# A helical minibinder against tRNA-(guanine-N1)-methyltransferase

The starting design was an 89-residue minibinder directed at tRNA-(guanine-N1)-methyltransferase, of which the sequence shown may be one domain. All structures and outcomes here were computed, and none was measured.

Target: MWLDIGEINDIPRRGARCVNTPRGKIGVFRTQDDRIFAIEDHCPHKGGPLTQGIVHGASVTCPLHNWVISLETGKATGADEGSVPTIPVRVTEGRIEIALGEALVAAE

Starting binder: DLEKKFKNKKEAKKFRQMFKKLIDQLKDDFDEFPEYFPDTEERLRELLKKGDLLALYKELKETAERIKKLIPEDEHGNIDRFLRQLENQ

Structure prediction before any mutation:
Amino acid sequence: MWLDIGEINDIPRRGARCVNTPRGKIGVFRTQDDRIFAIEDHCPHKGGPLTQGIVHGASVTCPLHNWVISLETGKATGADEGSVPTIPVRVTEGRIEIALGEALVAAE
Amino acid sequence: DLEKKFKNKKEAKKFRQMFKKLIDQLKDDFDEFPEYFPDTEERLRELLKKGDLLALYKELKETAERIKKLIPEDEHGNIDRFLRQLENQ
Repeated sequence: MWLDIGEINDIPRRGARCVNTPRGKIGVFRTQDDRIFAIEDHCPHKGGPLTQGIVHGASVTCPLHNWVISLETGKATGADEGSVPTIPVRVTEGRIEIALGEALVAAE
Repeated sequence: DLEKKFKNKKEAKKFRQMFKKLIDQLKDDFDEFPEYFPDTEERLRELLKKGDLLALYKELKETAERIKKLIPEDEHGNIDRFLRQLENQ
């Protein structure tokens, strides 16, 4: 199931929005070069709010312990271990949609 | 006192690791505004290599404040979080 969460321009460059869904809190991130990524909004280390972190390149640095998480894969980078689930995202005519998993399985 | 923390061997190692990550976080801005920061990344990394943490702190803060003046107000969130991280040590 694809959920429409709004327009790309609702998110500042290098910013994020936290979206509450039945799956939980999902962070939707916009990079400097206007790529959109969605990952669960909790750092793999102690659950810090990634949407309040610092976006750089295709990564975000968690504000609690400075873990760097790839927005592309959800994995911690460098020597850190851990990951957060990524959420499929599509942008159509400026609208952002995210896939909540169960709808995608049913559509197959 | 930051100057005393920078002289403490254990704290200095912690700050070097943090400042290295902070330099990496400004790379998008250096790429976006190359005419305003032509040698700034090189200078920051040289200060890091030399271990001059006080100079590096001051240069990072000044650089971030200059970046903030170049970007639209609705994009200030990221750089404001950068500045708070830098100052809350």

Helices 2 and 5 of the binder lay across target strands and their adjoining loops. On helix 2, D28 and D29 formed salt bridges with target R14, Q25 rested on target I54 and H56, and K21 hydrogen-bonded to the backbone of target N66. On helix 5, N78 and R81 hydrogen-bonded to the target backbone at Q52, G53 and V55, while E75 and Q85 reached target R13 and N66, respectively.

Each variant was compared with the reference, the best design up to that point. Residues belong to the binder unless labelled as the target's.

## 1. E75L/F82P

E75L/F82P came out far behind in the prediction. On helix 5, E75 had leaned on target R13 and F82 had grazed target I54, but the variant could not be placed reliably. Leucine removes a charge suited to arginine and proline disrupts helices, so either could have been responsible.

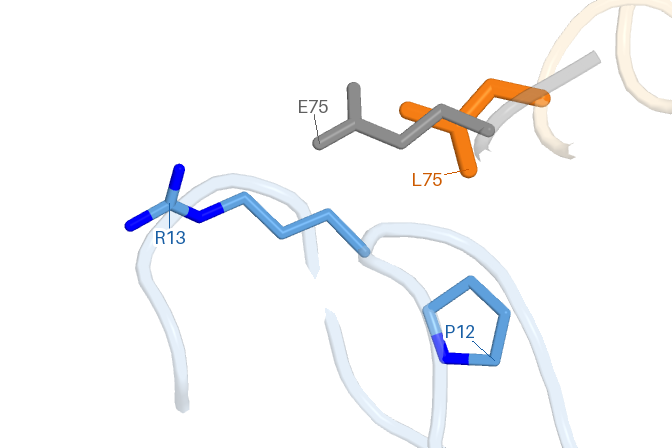
E75L laid onto the reference pose near target P12 and R13, with the old side chain gray, the new one orange and target residues blue. Only one of the repeated predictions is pictured each time, with dashes for its possible hydrogen bonds; only those that persist from model to model count as bonds in the text.

## 2. D28Q/N78D

With D28Q/N78D, the modelled interaction became much weaker, and no dependable pose emerged. Glutamine lacks the charge that D28 paired with target R14. Aspartate lacks the side-chain hydrogen-bond donor that N78 may have used at the backbone of target V55.

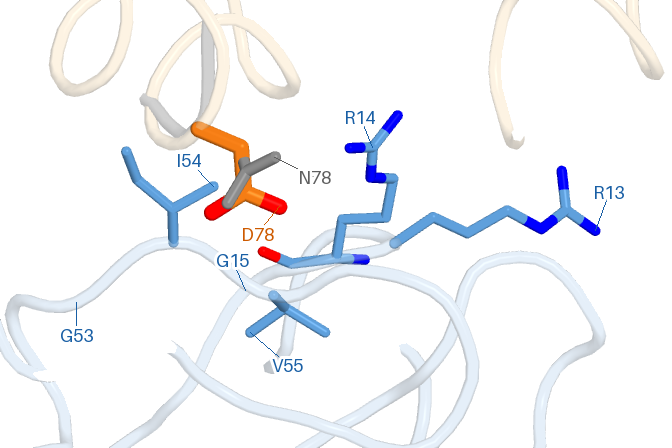
N78D laid onto the reference pose near target R14, I54 and V55.

## 3. D29E/F82Y

The predicted effect of D29E/F82Y was strongly negative, leaving the binding mode uncertain. Glutamate kept the charge with which D29 had engaged target R14, and tyrosine merely added a hydroxyl to the ring near target I54. The earlier contacts do not explain so large a loss.

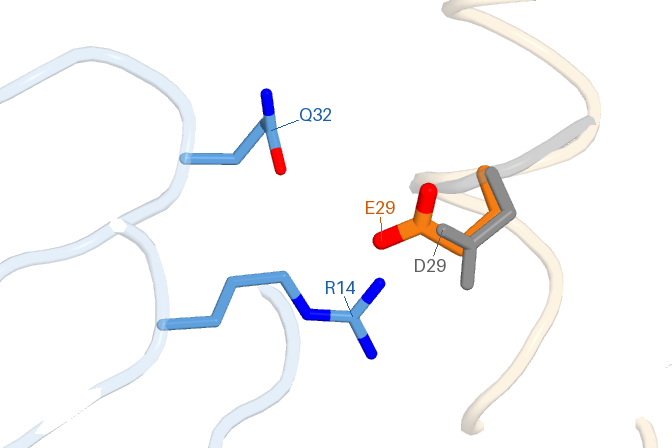
D29E laid onto the reference pose near target R14 and Q32.

## 4. L22M/Q85M

L22M/Q85M came out ahead in the prediction and became the reference. Position 85 exchanged a hydrogen bond to target N66 for contact with target I54, a natural partner for flexible, nonpolar methionine. Neither residue at position 22 touched the target consistently, though an indirect contribution from helix 2 remained possible.

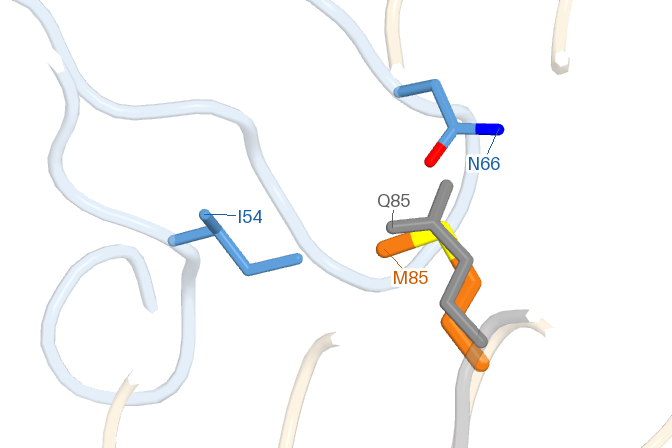
Q85M with target I54 and N66.

## 5. E32D/F82Y

E32D/F82Y greatly weakened the modelled interaction and gave no reliable pose. E32 on helix 2 had only brushed target Q32, as F82 had target I54. The recurrence of F82Y cast suspicion on the added hydroxyl, but it was never tested alone.

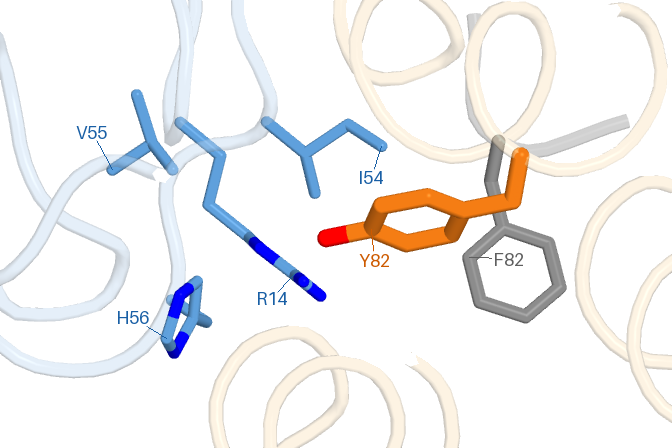
F82Y laid onto the reference pose near target R14, I54, V55 and H56.

## 6. E32F

On its own, E32F fell far behind in the prediction. Although the glutamate had scarcely met target Q32, replacing it left the complex poorly defined. A rigid, nonpolar ring may be unsuited to this polar margin.

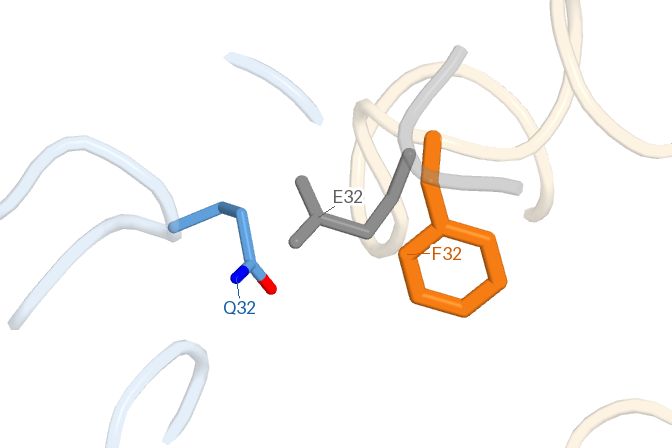
E32F laid onto the reference pose near target Q32.

## 7. N78H/F82V

For N78H/F82V, the predicted effect was strongly negative, with no trustworthy pose. N78 had fitted against target R14 and I54 while bonding to the backbone of target V55, an arrangement that bulkier histidine might not reproduce. Valine, smaller than phenylalanine and less comfortable in a helix, could also have contributed.

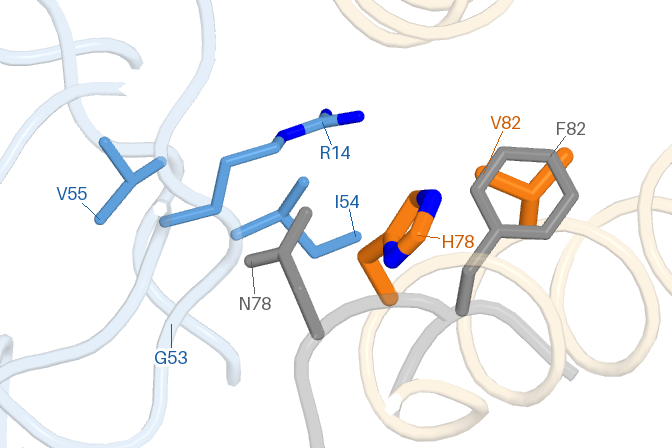
N78H/F82V with target R14, G53, I54 and V55.

## 8. E32R/R81Q

E32R/R81Q left the modelled interaction about unchanged and was not retained. R32 remained in marginal contact with target Q32. Where R81 had rested on target Q52 and bonded to the backbone of target G53, Q81 bonded to the backbone of target Q52 and touched target I54. M85 also reached target P63. One long polar side chain apparently could stand in for another here.

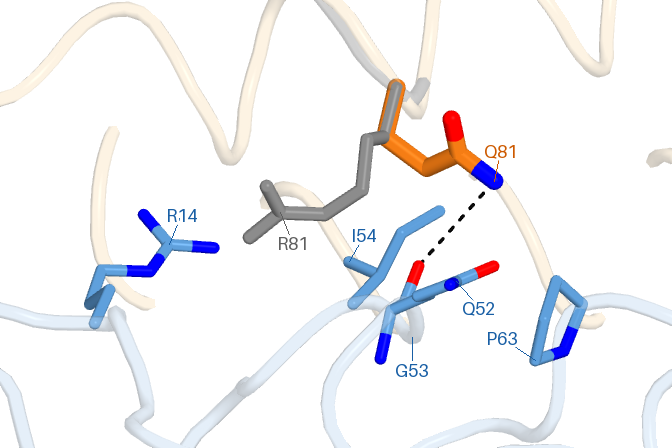
R81Q with target Q52, G53, I54 and P63.

## 9. Q25I/E65K

Q25I/E65K came out level in the prediction, so the reference stood. Isoleucine preserved the contact with target I54 and H56, but the hydrogen bonds from position 25 to target T61 and R14 disappeared, as did the packing of D28 on target R14. Nonpolar contact may have offset these losses. Position 65, on helix 4, had no lasting target contact in either form.

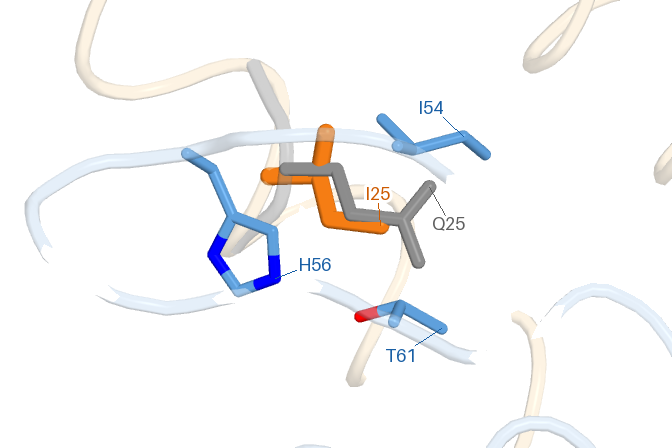
Q25I with target I54, H56 and T61.

## 10. M18R

The modelled interaction became far weaker with M18R. Both side chains only skimmed target N66, but contacts shifted further along helix 2. D28 lost its salt bridge and packing with target R14, and Q25 lost its backbone hydrogen bond to that residue. E32 gained a salt bridge to target R14 and a hydrogen bond to target Q32, evidently without compensating.

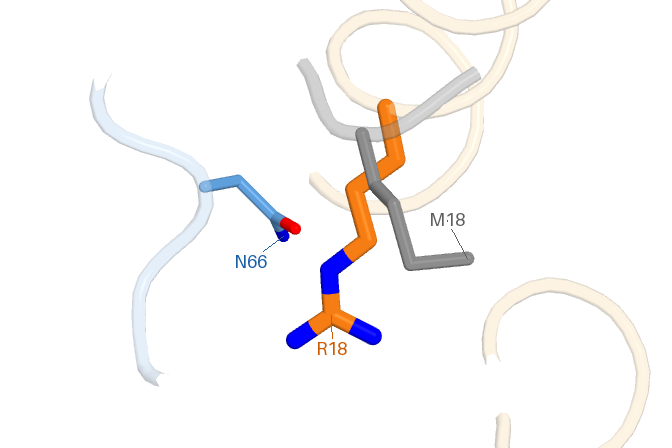
M18R with target N66.

## 11. Q25T/N78D

Q25T/N78D had a large negative predicted effect and yielded no convincing pose. Threonine is shorter than the glutamine that had spanned target I54, H56 and T61. Aspartate again placed a charge near the backbone of target V55. Every variant altering N78 had fared badly, though always with a second mutation.

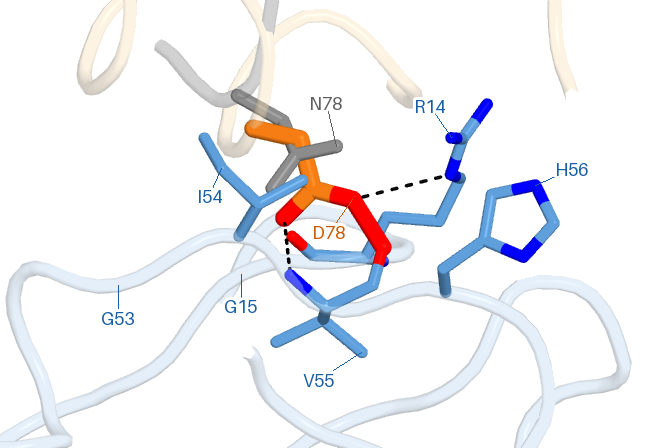
N78D with target R14, I54, V55 and H56.

## 12. E32I/R81S

In the prediction, E32I/R81S landed far behind, its placement unresolved. Serine was probably too short to reach target Q52 and G53 as R81 had. Isoleucine, like phenylalanine earlier, put a nonpolar group near target Q32.

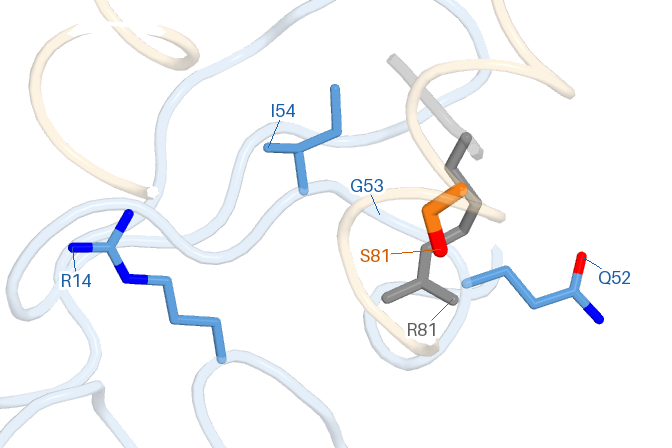
R81S with target R14, Q52, G53 and I54.

## 13. D29Y

D29Y made the modelled interaction much stronger and became the reference. The salt bridge from position 29 to target R14 gave way to tyrosine packing, plausibly because an aromatic face suits arginine's flat, charged end. E32 gained a salt bridge to target R14, and D28 kept its own, unlike in M18R. Losing the packing of D28 and the backbone hydrogen bond of Q25 with that arginine did not prevent the gain.

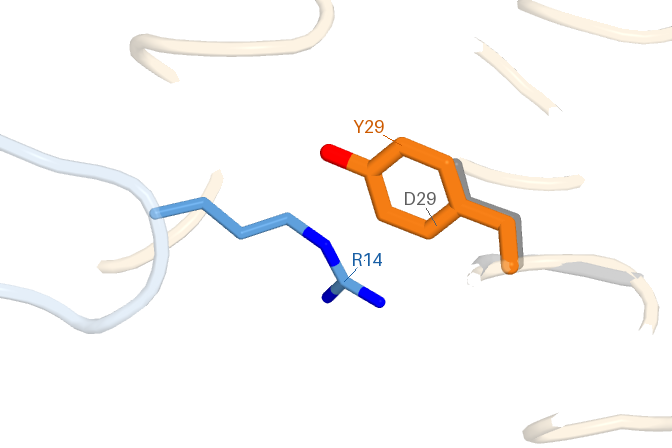
D29Y with target R14.

## 14. M85Y

The predicted effect of M85Y was roughly neutral, and methionine stayed. Tyrosine gave up target I54 to lie against target N66 and hydrogen-bond with it, while Q25 lost its bond to target T61. The exchanges appeared to balance.

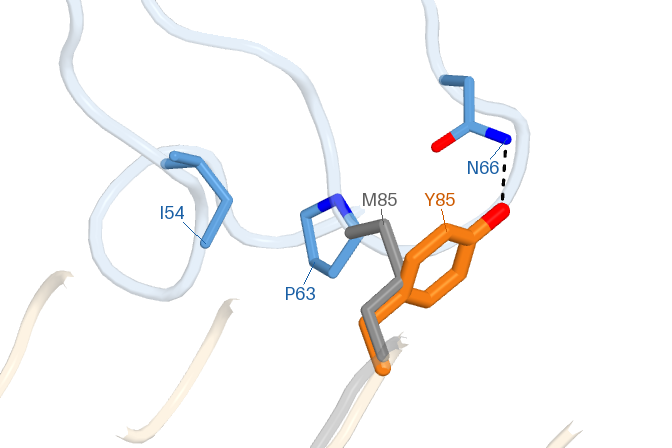
M85Y with target I54, P63 and N66.

## 15. E75R/R81Y

E75R/R81Y finished far behind in the prediction, without a credible pose. Arginine at position 75 brought a like charge toward target R13. Tyrosine at position 81 may have been too rigid to follow the target loop at Q52 and G53.

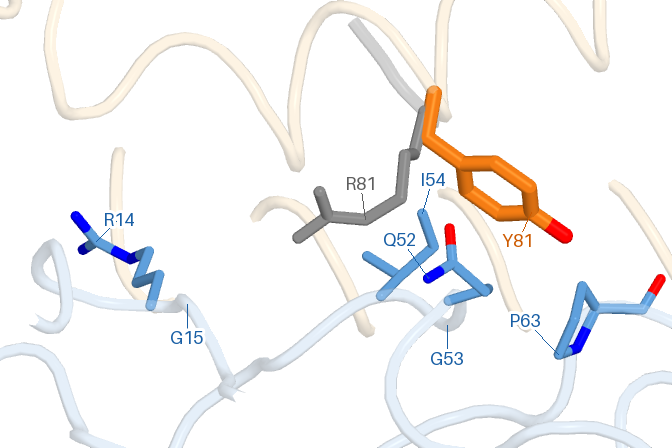
R81Y laid onto the reference pose near target Q52, G53, I54 and P63.

## 16. Q25I/D74E

Q25I/D74E strengthened the modelled interaction and became the reference. I25 kept the contact with target I54 and H56 without the hydrogen bond to target T61. D28 moved its packing from target Q32 to target H56, and M85 added contact with target N66. E74, like the aspartate before it, hardly touched target P12. Because Q25I had been part of a neutral pair earlier, the gain could reflect D74E, the absence of E65K, or the new setting beside Y29.

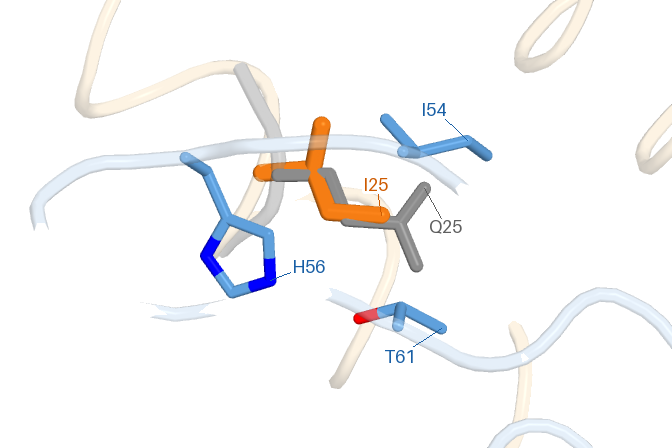
Q25I with target I54, H56 and T61.

## What the target asks of a binder

The best design carried L22M, Q25I, D29Y, D74E and Q85M. It came out far ahead of the start in the prediction, with a confidently modelled interface.

Final binder: DLEKKFKNKKEAKKFRQMFKKMIDILKDYFDEFPEYFPDTEERLRELLKKGDLLALYKELKETAERIKKLIPEEEHGNIDRFLRMLENQ

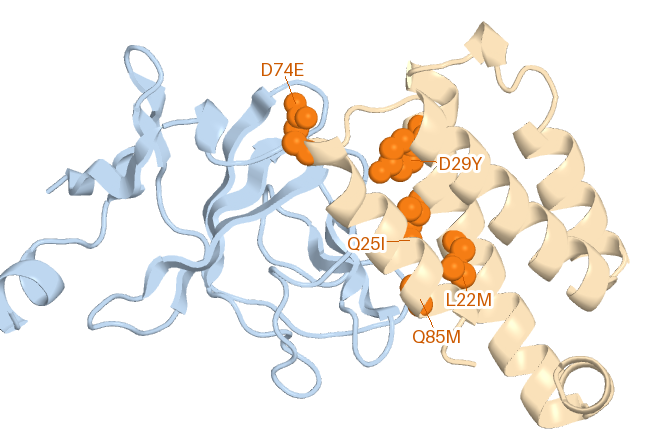
The final complex, with the target pale blue, the binder pale orange and side chains that differ from the start as orange spheres.

The predictions favor surrounding target R14 with an aromatic residue at position 29, the clearest single gain, and acids at 28 and 32. Target I54 and its surroundings suit nonpolar isoleucine at 25 and methionine at 85, although both arrived in paired mutations and tyrosine served about as well at 85. The favored designs kept K21, N78 and a long polar residue at 81 for hydrogen bonds to the target backbone, and E75 beside target R13.

The predictions argue against arginine at 18 and phenylalanine at 32. On the less direct evidence of paired mutations, they also discourage replacing E75, N78 or F82, removing the charge of D28, and putting serine or tyrosine at 81. Even positions with only slight target contact could carry a large predicted cost when changed.